Nanobody design against the putative N-acetyltransferase YjaB

Target sequence: MPHQNQITSLVPSDYLQALELWESSVRATHSFLTEQEIQSLKPLVHSECLLKIPLFCMRDETGGVIGFIGVDIPKIEALFIDPAWRGKGIGRKLLEYAINELQAELVDVNEQNEQALSFYQHMGFEIAHRSEVDGFGKPYPLLHLKLPG

Starting nanobody, numbered sequentially along the chain: QVKLEESGGGLVQAGGSLRLSCAASERIPSDSFVAWFRQAPGAEREFVAVISWSSGKAYYADSVKGRFTISRDNAKVTVYLQMNNLKREDTAVYFCAVIAKLGGSFSFDFRFYWGQGTQVTVSS

Computed backbone of the complex, before any changes:
């Protein structure tokens, strides 16, 4: 019980669980993606997130990963919560750790993701600037958030 | 707006080979990925292979490992799929897709931009 909410590094032995967590999170939040599209992304999450970004996690009482945050100081690059643990403050605790212990101060949010924007604003982030994402001609504006400071 | 143009499909006998090309009309951002998917009649679109635009590292569906090779030429803004030892179950329309990485707190949120497809038919 006392260590249930302690935040530790996500290490290579956790990567299978972290991929499964990411997969579950995406299924819960990205209904527009097909299963085959999700399968095409799994190796990319491994290569571009798990292998490249410093990651920190919370665990349940069995040691299983229930959420993780990636921070490339000073920027938050990833935040994923097991769908079974949503609404229990896991995201807040991970973000507070990133802010207080890792000096995270920047995060980017897709403008259309109102829930994520509201979450970060509630945690004290403010919109510093807006850019229009023009990867392939689609308007996916990105909000660049910063902690005042 | 980027357009993807697949070519190189056609009719081939089982055991044969084909090389597909996917040419992009504009530069592909370095943090993007390019994938091949395929769709047989009456089936859902199926992942085949994906390559990192910047590093060239490639990943494959189990059904094609050892037979198919994805590669890219950054200068020609083109991705290839070399298909060897083709089987009847490889018959499908093959689609190229650019996978763009969307930024933000969900930085591993991705967007797919699709080509129009090229038909591959494997006869016995």
């Amino acid at each position: 019980m006392p260590h249930q909410n302690q935040i530790t590094s996500l290490v290579p032995s956790d990567y299978l669980q972290a991929l499964e967590l990411w997969e579950s999170s995406v299924r819960a939040t990205h209904s527009f993606l097909t299963e085959q599209e999700i399968q095409s992304l799994k190796p990319l999450v491994h290569s571009e997130c798990l292998l490249k970004i410093p990651l920190f996690c919370m665990r349940d009482e069995t040691g299983g990963v229930i959420g993780f945050i990636g921070v490339d100081i000073p920027k938050i690059e990833a935040l994923f919560i097991d769908p079974a643990w949503r609404g229990k403050g896991i995201g807040r605790k991970l973000l507070e750790y990133a802010i207080n212990e890792l000096q995270a101060e920047l995060v980017d949010v897709n403008e259309q993701n109102e829930q994520a924007l509201s979450f970060y604003q509630h945690m004290g982030f403010e919109i510093a600037h807006r850019s229009e994402v023009d990867g392939f001609g689609k308007p996916y504006p990105l909000l660049h958030l910063k902690l005042p400071g | 707006q980027v357009k993807l143009e697949e070519s190189g499909g056609g009719l081939v006998q089982a055991g044969g080979s084909l090389r597909l090309s996917c040419a992009a009309s504009e530069r592909i951002p370095s943090d993007s990925f390019v994938a091949w998917f395929r769709q047989a009649p009456g089936a859902e679109r199926e992942f085949v292979a994906v390559i990192s635009w910047s590093s060239g590292k490639a990943y494959y569906a189990d059904s094609v490992k050892g037979r198919f090779t994805i590669s890219r030429d950054n200068a020609k803004v083109t991705v290839y799929l070399q298909m060897n030892n083709l089987k009847r179950e490889d018959t499908a329309v093959y689609f190229c897709a650019v996978i763009a990485k969307l930024g933000g707190s969900f930085s591993f949120d991705f967007r797919f931009y699709w080509g129009q497809g090229t038909q591959v038919t494997v006869s016995s």

All structures and outcomes were computed rather than measured, each effect coming from a comparison of predicted interfaces.

Round 1. Ile28 to Leu, Ser30 to Asp, Ser55 to Gly and Leu102 to Pro left the predicted hold on the target neither firmer nor looser than the starting design's. These positions had little contact to lose: Leu102 in CDR3 had grazed target Asn110, and the proline grazed target Leu142 instead. Leu28 just reached target Phe136, while positions 30 and 55 stayed clear. The starting design remained the parent sequence.

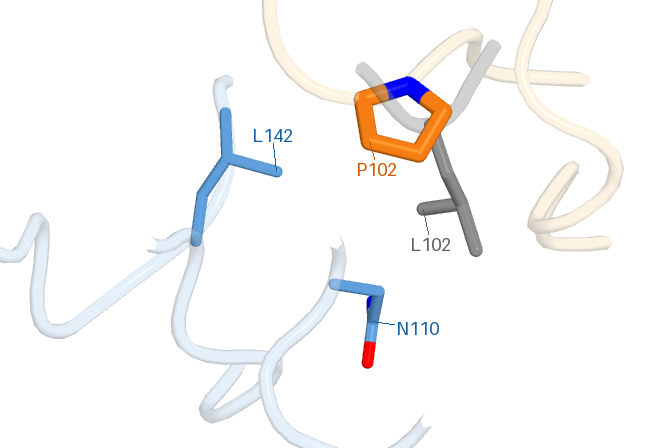
Leu102 to Pro near target Asn110 and Leu142, with the old side chain gray, the new one orange and target residues blue. Each close-up shows one of several predicted models, with close polar atoms joined by dashes; a bond that most other predictions lack is treated as absent in the text.

Round 2. Phe33 to Tyr and Phe112 to His made the binder stick less tightly in the prediction. Tyr33 in CDR1 kept the packing on target Leu44 and Glu48. His112 in CDR3 still lay against target Glu37 and Leu41 and added a hydrogen bond to target Ser40. Extra polarity beside these leucines may have cost more than that bond returned. Neither replacement was kept.

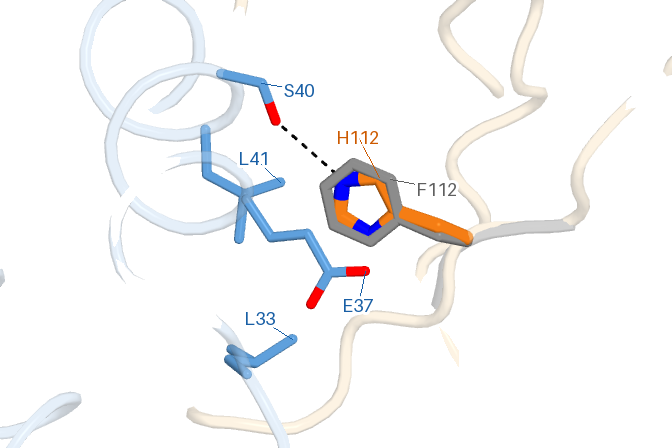
Phe112 to His among target Leu33, Glu37, Ser40 and Leu41.

Round 3. Following Phe33 to Leu, Ser105 to Asp, Ser107 to Asn and Phe112 to Tyr, the binder was expected to bind far less tightly. Ser105 in CDR3 had formed a backbone hydrogen bond with target Asp108; the aspartate lost it and brought like charges together, a plausible penalty. Leu33 no longer reached target Glu48, and Asn107 made only glancing contacts. Tyr112 gained hydrogen bonds but left target Leu41. The parent sequence stood.

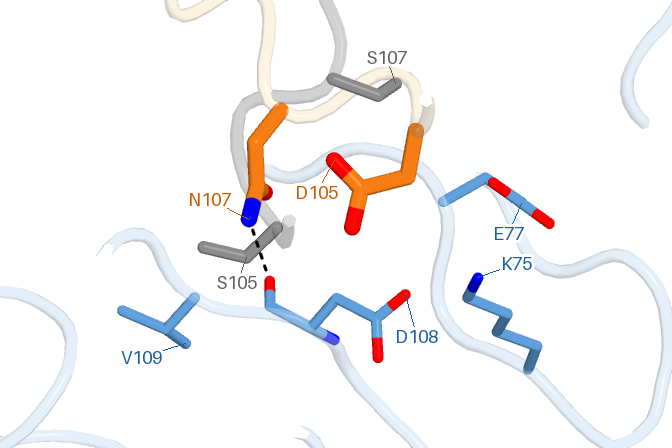
Ser105 to Asp and Ser107 to Asn near target Lys75, Glu77, Asp108 and Val109, with the old binder laid onto the new pose.

Round 4. Pro29 to Ser, Asp31 to Asn, Val50 to Tyr and Asp109 to Phe were predicted to leave the binder better able to bind. Val50 in CDR2 had packed on target Leu44, whereas the longer tyrosine hydrogen-bonded to target Ser47 and Glu48 on the same helix. Asp109 in CDR3 had hydrogen-bonded to target His30; Phe109 did so through its backbone and also packed on target Asn110, Gln112 and Asn113. Ser29 and Asn31 lay by target Asp134. The pose shifted too, so no single replacement could be credited. All four entered the parent sequence.

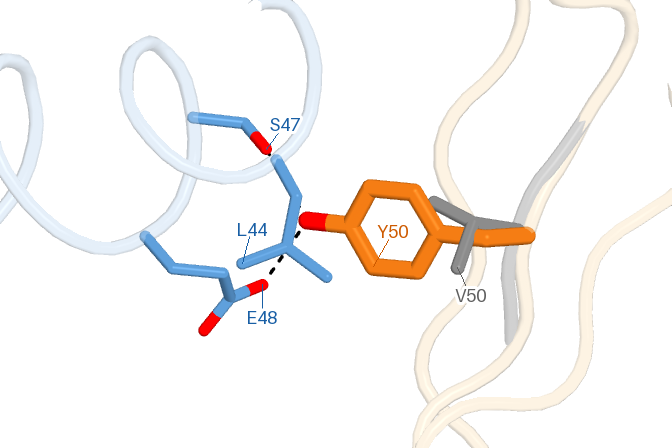
Val50 to Tyr beside target Leu44, Ser47 and Glu48, with the old binder laid onto the new pose.

Round 5. Tyr50 to Arg in CDR2 and Phe112 to Tyr in CDR3 strongly disfavored predicted binding. The variant could not be placed reliably, so its contacts were unknown. It had given up the tyrosine bonded to target Ser47 and Glu48, and added a hydroxyl to a ring that had nestled among target Leu33, Glu37, Ser40 and Leu41. Either could have been responsible, and both were dropped.

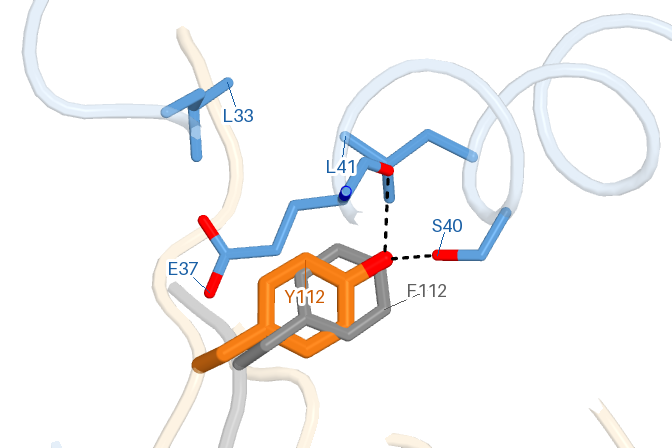
Phe112 to Tyr with target Leu33, Glu37, Ser40 and Leu41.

Round 6. With Asn31 to Tyr and Tyr50 to Leu, the modelled hold was much looser than that of the parent sequence, which was retained. Leucine, shorter and without a hydroxyl, lost the bonds to target Ser47 and Glu48 and only brushed target Pro43. Binder Tyr59 picked up a bond to target Glu48, apparently without compensating. Position 31 lost its faint contact with target Val133 and Asp134.

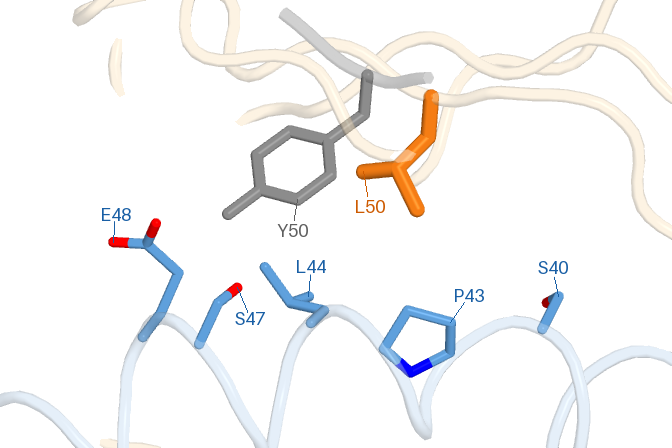
Tyr50 to Leu facing target Ser40, Pro43, Leu44, Ser47 and Glu48.

Round 7. Leu102 to Asn, Phe106 to Pro, Phe108 to Leu and Phe110 to Tyr, all in CDR3, were computed to make the binder stick far less tightly. Phe106 had packed on target Glu48, Cys49 and Ile53 and paired its backbone with target Glu77. Proline, lacking both an aromatic ring and a backbone NH, kept none of this and met target Leu79 as the pose shifted. Asn102 lost the packing on target Tyr140, Leu108 moved toward target Cys49 and Ala78, and Tyr110 stayed on target Leu41 and Leu44. None was carried forward.

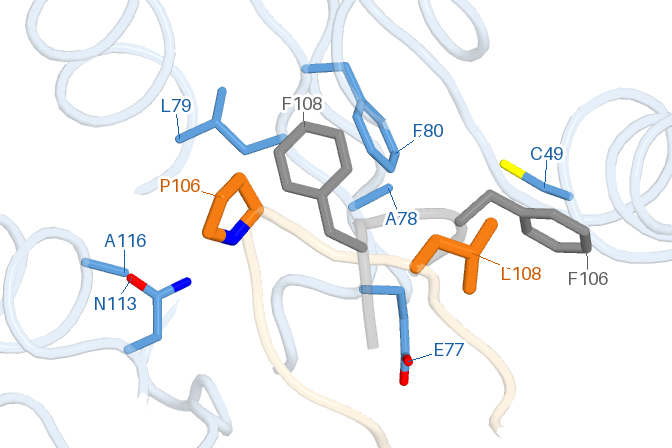
Phe108 to Leu and Phe106 to Pro near target Cys49, Glu77, Ala78, Leu79 and Phe80, with the old binder laid onto the new pose.

Round 8. After Ser105 to Trp and Arg111 to Met in CDR3, predicted binding was much weaker. The serine had sat against target Glu77, but tryptophan found no stable contact and the pose moved, suggesting too little room for it. Methionine packed on target Tyr140 but could not reproduce the arginine's hydrogen bond to it. The parent sequence was unchanged.

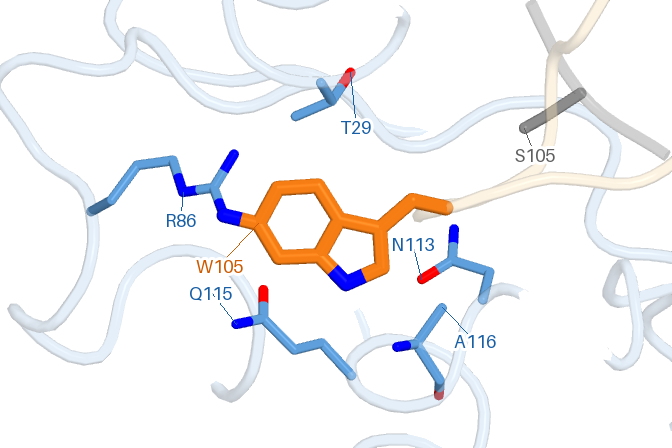
Ser105 to Trp with target Thr29, Asn113, Gln115 and Ala116, the old binder laid onto the new pose.

Round 9. Phe108 to Ser and Tyr113 to Arg in CDR3 left the binder better able to bind, as modelled. Phe108 had packed on target Ser25, Val26, Thr29, His30 and Phe80, while the serine only skimmed target His30 and Asn110. Arg113 stayed on target Phe136 but lost the tyrosine's bond to the backbone of target Gly135. These losses did not explain the gain, although the loop may have settled better, since binder Phe109 now packed on target Phe32 and binder Arg111 on target Phe136. Both replacements joined the parent sequence.

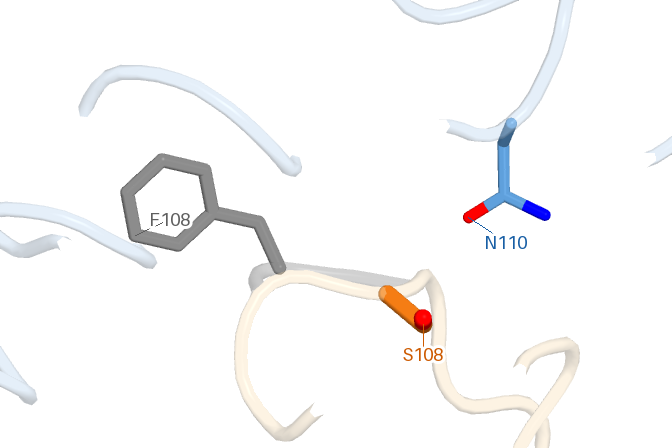
Phe108 to Ser beside target Asn110, with the old binder laid onto the new pose.

Round 10. Gly103 to Leu and Phe110 to Asn in CDR3 heavily disfavored binding in the model and were discarded. No dependable pose emerged. Phe110 had covered target Leu41, a nonpolar surface poorly suited to a small amide. Gly103 had only just touched target Leu142, and a side chain there may have crowded the loop or restricted its backbone.

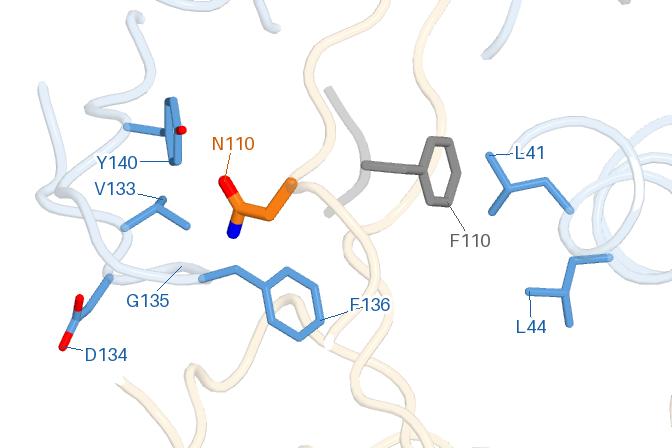
Phe110 to Asn with target Leu41, Leu44, Phe136 and Tyr140.

Round 11. With Ser105 to Arg and Phe112 to Asn, the predicted hold was far looser than that of the parent sequence, which stayed in place. The pose was again uncertain. Arginine might have complemented target Glu77, but was perhaps too bulky for the serine's place. Asparagine removed the ring that had covered target Leu33 and Leu41.

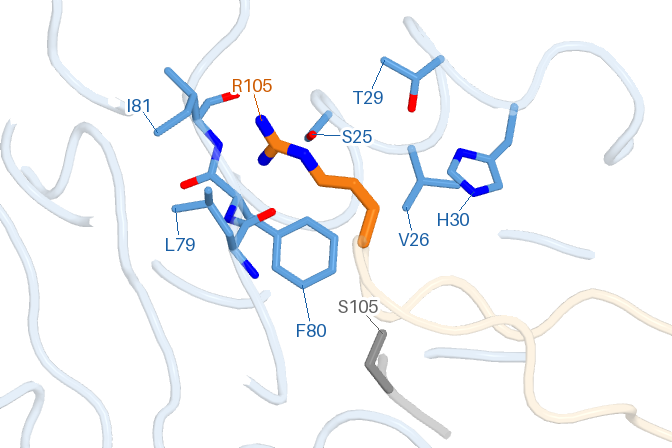
Ser105 to Arg near target Val26, Thr29, His30, Leu79 and Phe80, with the variant laid onto the earlier design's pose.

Round 12. Ser108 to Thr and Phe112 to Leu were expected to leave the binder sticking about as before. Threonine, still small, packed on target Asp108. Leucine kept the contacts with target Glu37 and Leu41, though not those with target Leu33 and Ser40. Set beside the histidine, tyrosine and asparagine variants, this suggested that position 112 needed a nonpolar side chain more than an aromatic one. The parent sequence was kept.

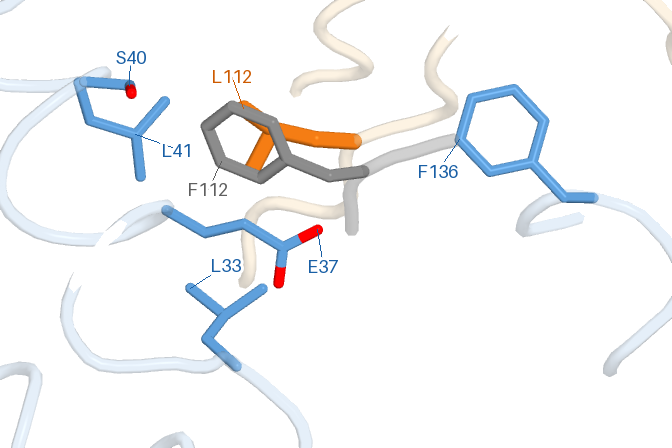
Phe112 to Leu among target Leu33, Glu37, Ser40, Leu41 and Phe136.

Round 13. Following Tyr59 to Arg and Gly104 to Phe, the binder was predicted to bind much less tightly. Arg59 in CDR2 packed on target Ser47 as the tyrosine had. Gly104 in CDR3 had lain lightly against target Lys75, Glu77, Asp108 and Leu142, but phenylalanine grazed only Glu77. Binder Leu102 and Phe106 both lost their backbone hydrogen bonds, so the ring probably pushed the loop off the target's strands. Neither replacement was adopted.

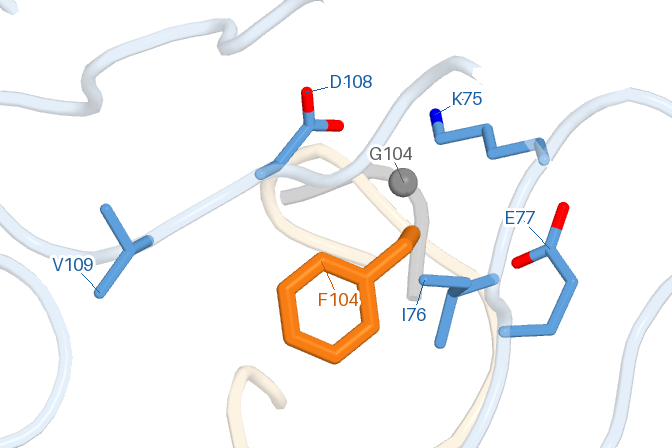
Gly104 to Phe beside target Lys75, Ile76, Glu77, Asp108 and Val109.

Round 14. Ile99 to Phe and Arg113 to His in CDR3 left the binder far less able to bind in the prediction. Phe99 packed on target Leu44 like the isoleucine, gaining no partner for its extra bulk. His113 lost touch with target Phe136, which the longer arginine and tyrosine had both reached. Elsewhere, framework Arg45 lost its hydrogen bond to target Gln36. The parent sequence stood.

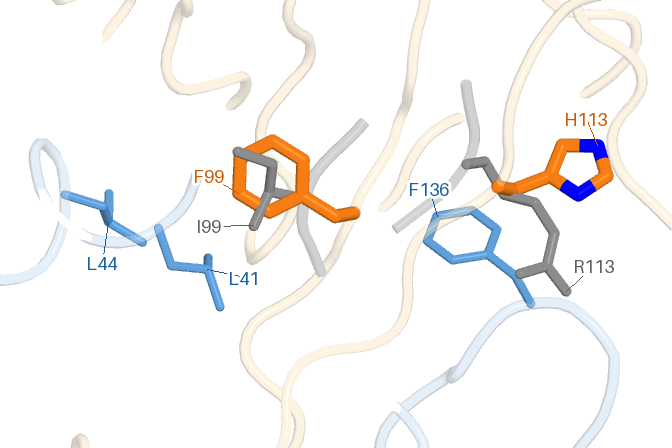
Ile99 to Phe and Arg113 to His with target Leu41, Leu44 and Phe136.

Round 15. Tyr50 to Phe in CDR2 and Ala100 to Ile in CDR3 disfavored computed binding and were not kept. Phe50 packed on target Leu44, Ser47 and Glu48 but could not hydrogen-bond to the last two. Ile100 lay on target Phe136 as the alanine had. The missing hydroxyl was the likelier cause, though crowding at position 100 could not be excluded.

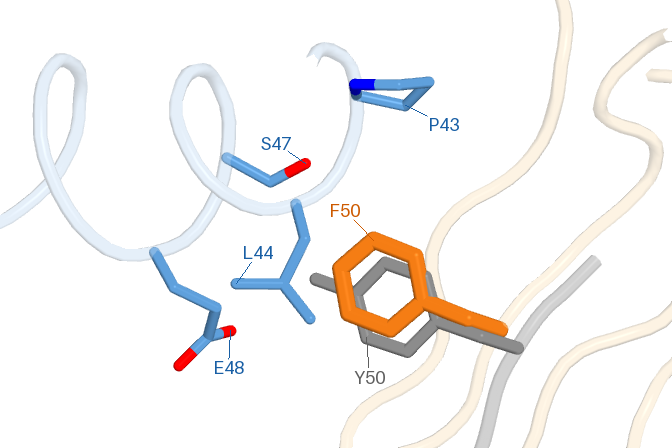
Tyr50 to Phe facing target Pro43, Leu44, Ser47 and Glu48.

Round 16. Val98 to Asn and Leu102 to Tyr in CDR3 gave a much looser predicted hold than the parent sequence, and both were dropped. Asn98 set a polar amide against target Phe136, where valine had offered a nonpolar surface. Tyr102 kept the packing on target Val133, Gly135 and Tyr140 and added target Asp134, but lost the backbone hydrogen bond to target Asn110. Binder Phe109 also came away from target Asn110 and Gln112, suggesting a displaced loop.

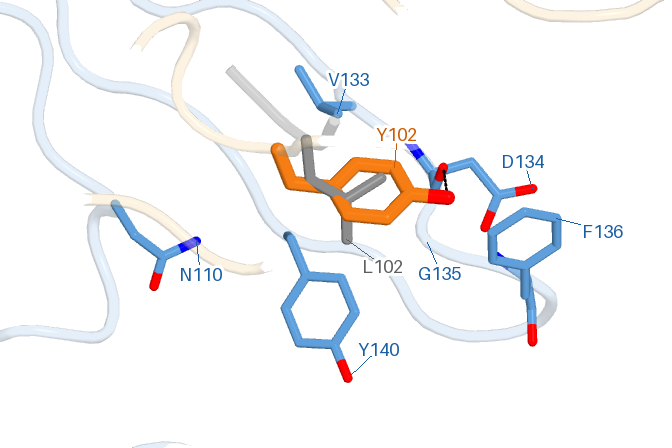
Leu102 to Tyr among target Asn110, Val133, Asp134, Gly135, Phe136 and Tyr140.

The best design came from round 9 and was predicted to bind better than the start, with a confidently modelled interface. It carried Pro29 to Ser, Asp31 to Asn, Val50 to Tyr, Phe108 to Ser, Asp109 to Phe and Tyr113 to Arg.

Final sequence: QVKLEESGGGLVQAGGSLRLSCAASERISSNSFVAWFRQAPGAEREFVAYISWSSGKAYYADSVKGRFTISRDNAKVTVYLQMNNLKREDTAVYFCAVIAKLGGSFSSFFRFRWGQGTQVTVSS

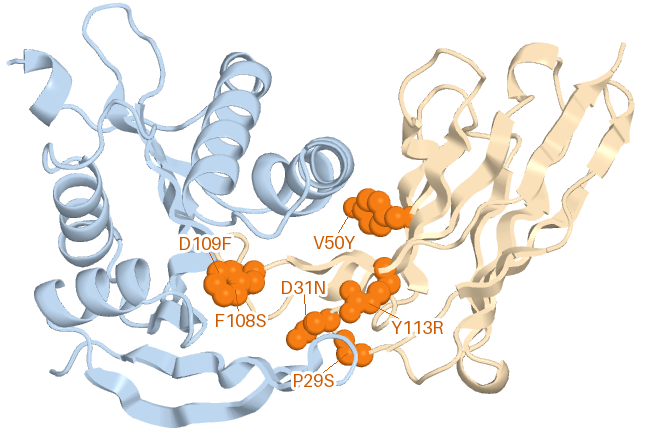
The whole final complex, with the target pale blue, the binder pale orange and side chains that differ from the start as orange spheres.

Because replacements always came in groups, each positional preference was an inference. Along the target's helical face from Glu37 to Glu48, the predictions favored nonpolar binder side chains over the leucines: Phe33, Ile99, Phe110 and Phe or Leu at 112. They also favored Tyr50, whose hydroxyl reached target Ser47 and Glu48. Around target Phe136 they favored nonpolar Val98 and Ala100 with a long side chain at 113, and beside it Arg111 bonded to target Tyr140.

The rest of CDR3 did best with Leu102 and Phe106 making backbone hydrogen bonds to target Asn110 and Glu77, Phe109 packed by target His30 and Phe32, and small residues at 103, 104, 105 and 108. The predictions argued against bulk or charge at 105, bulk at 103 or 104, proline at 106, polar groups at 98, 110 or 112, and losing the tyrosine at 50.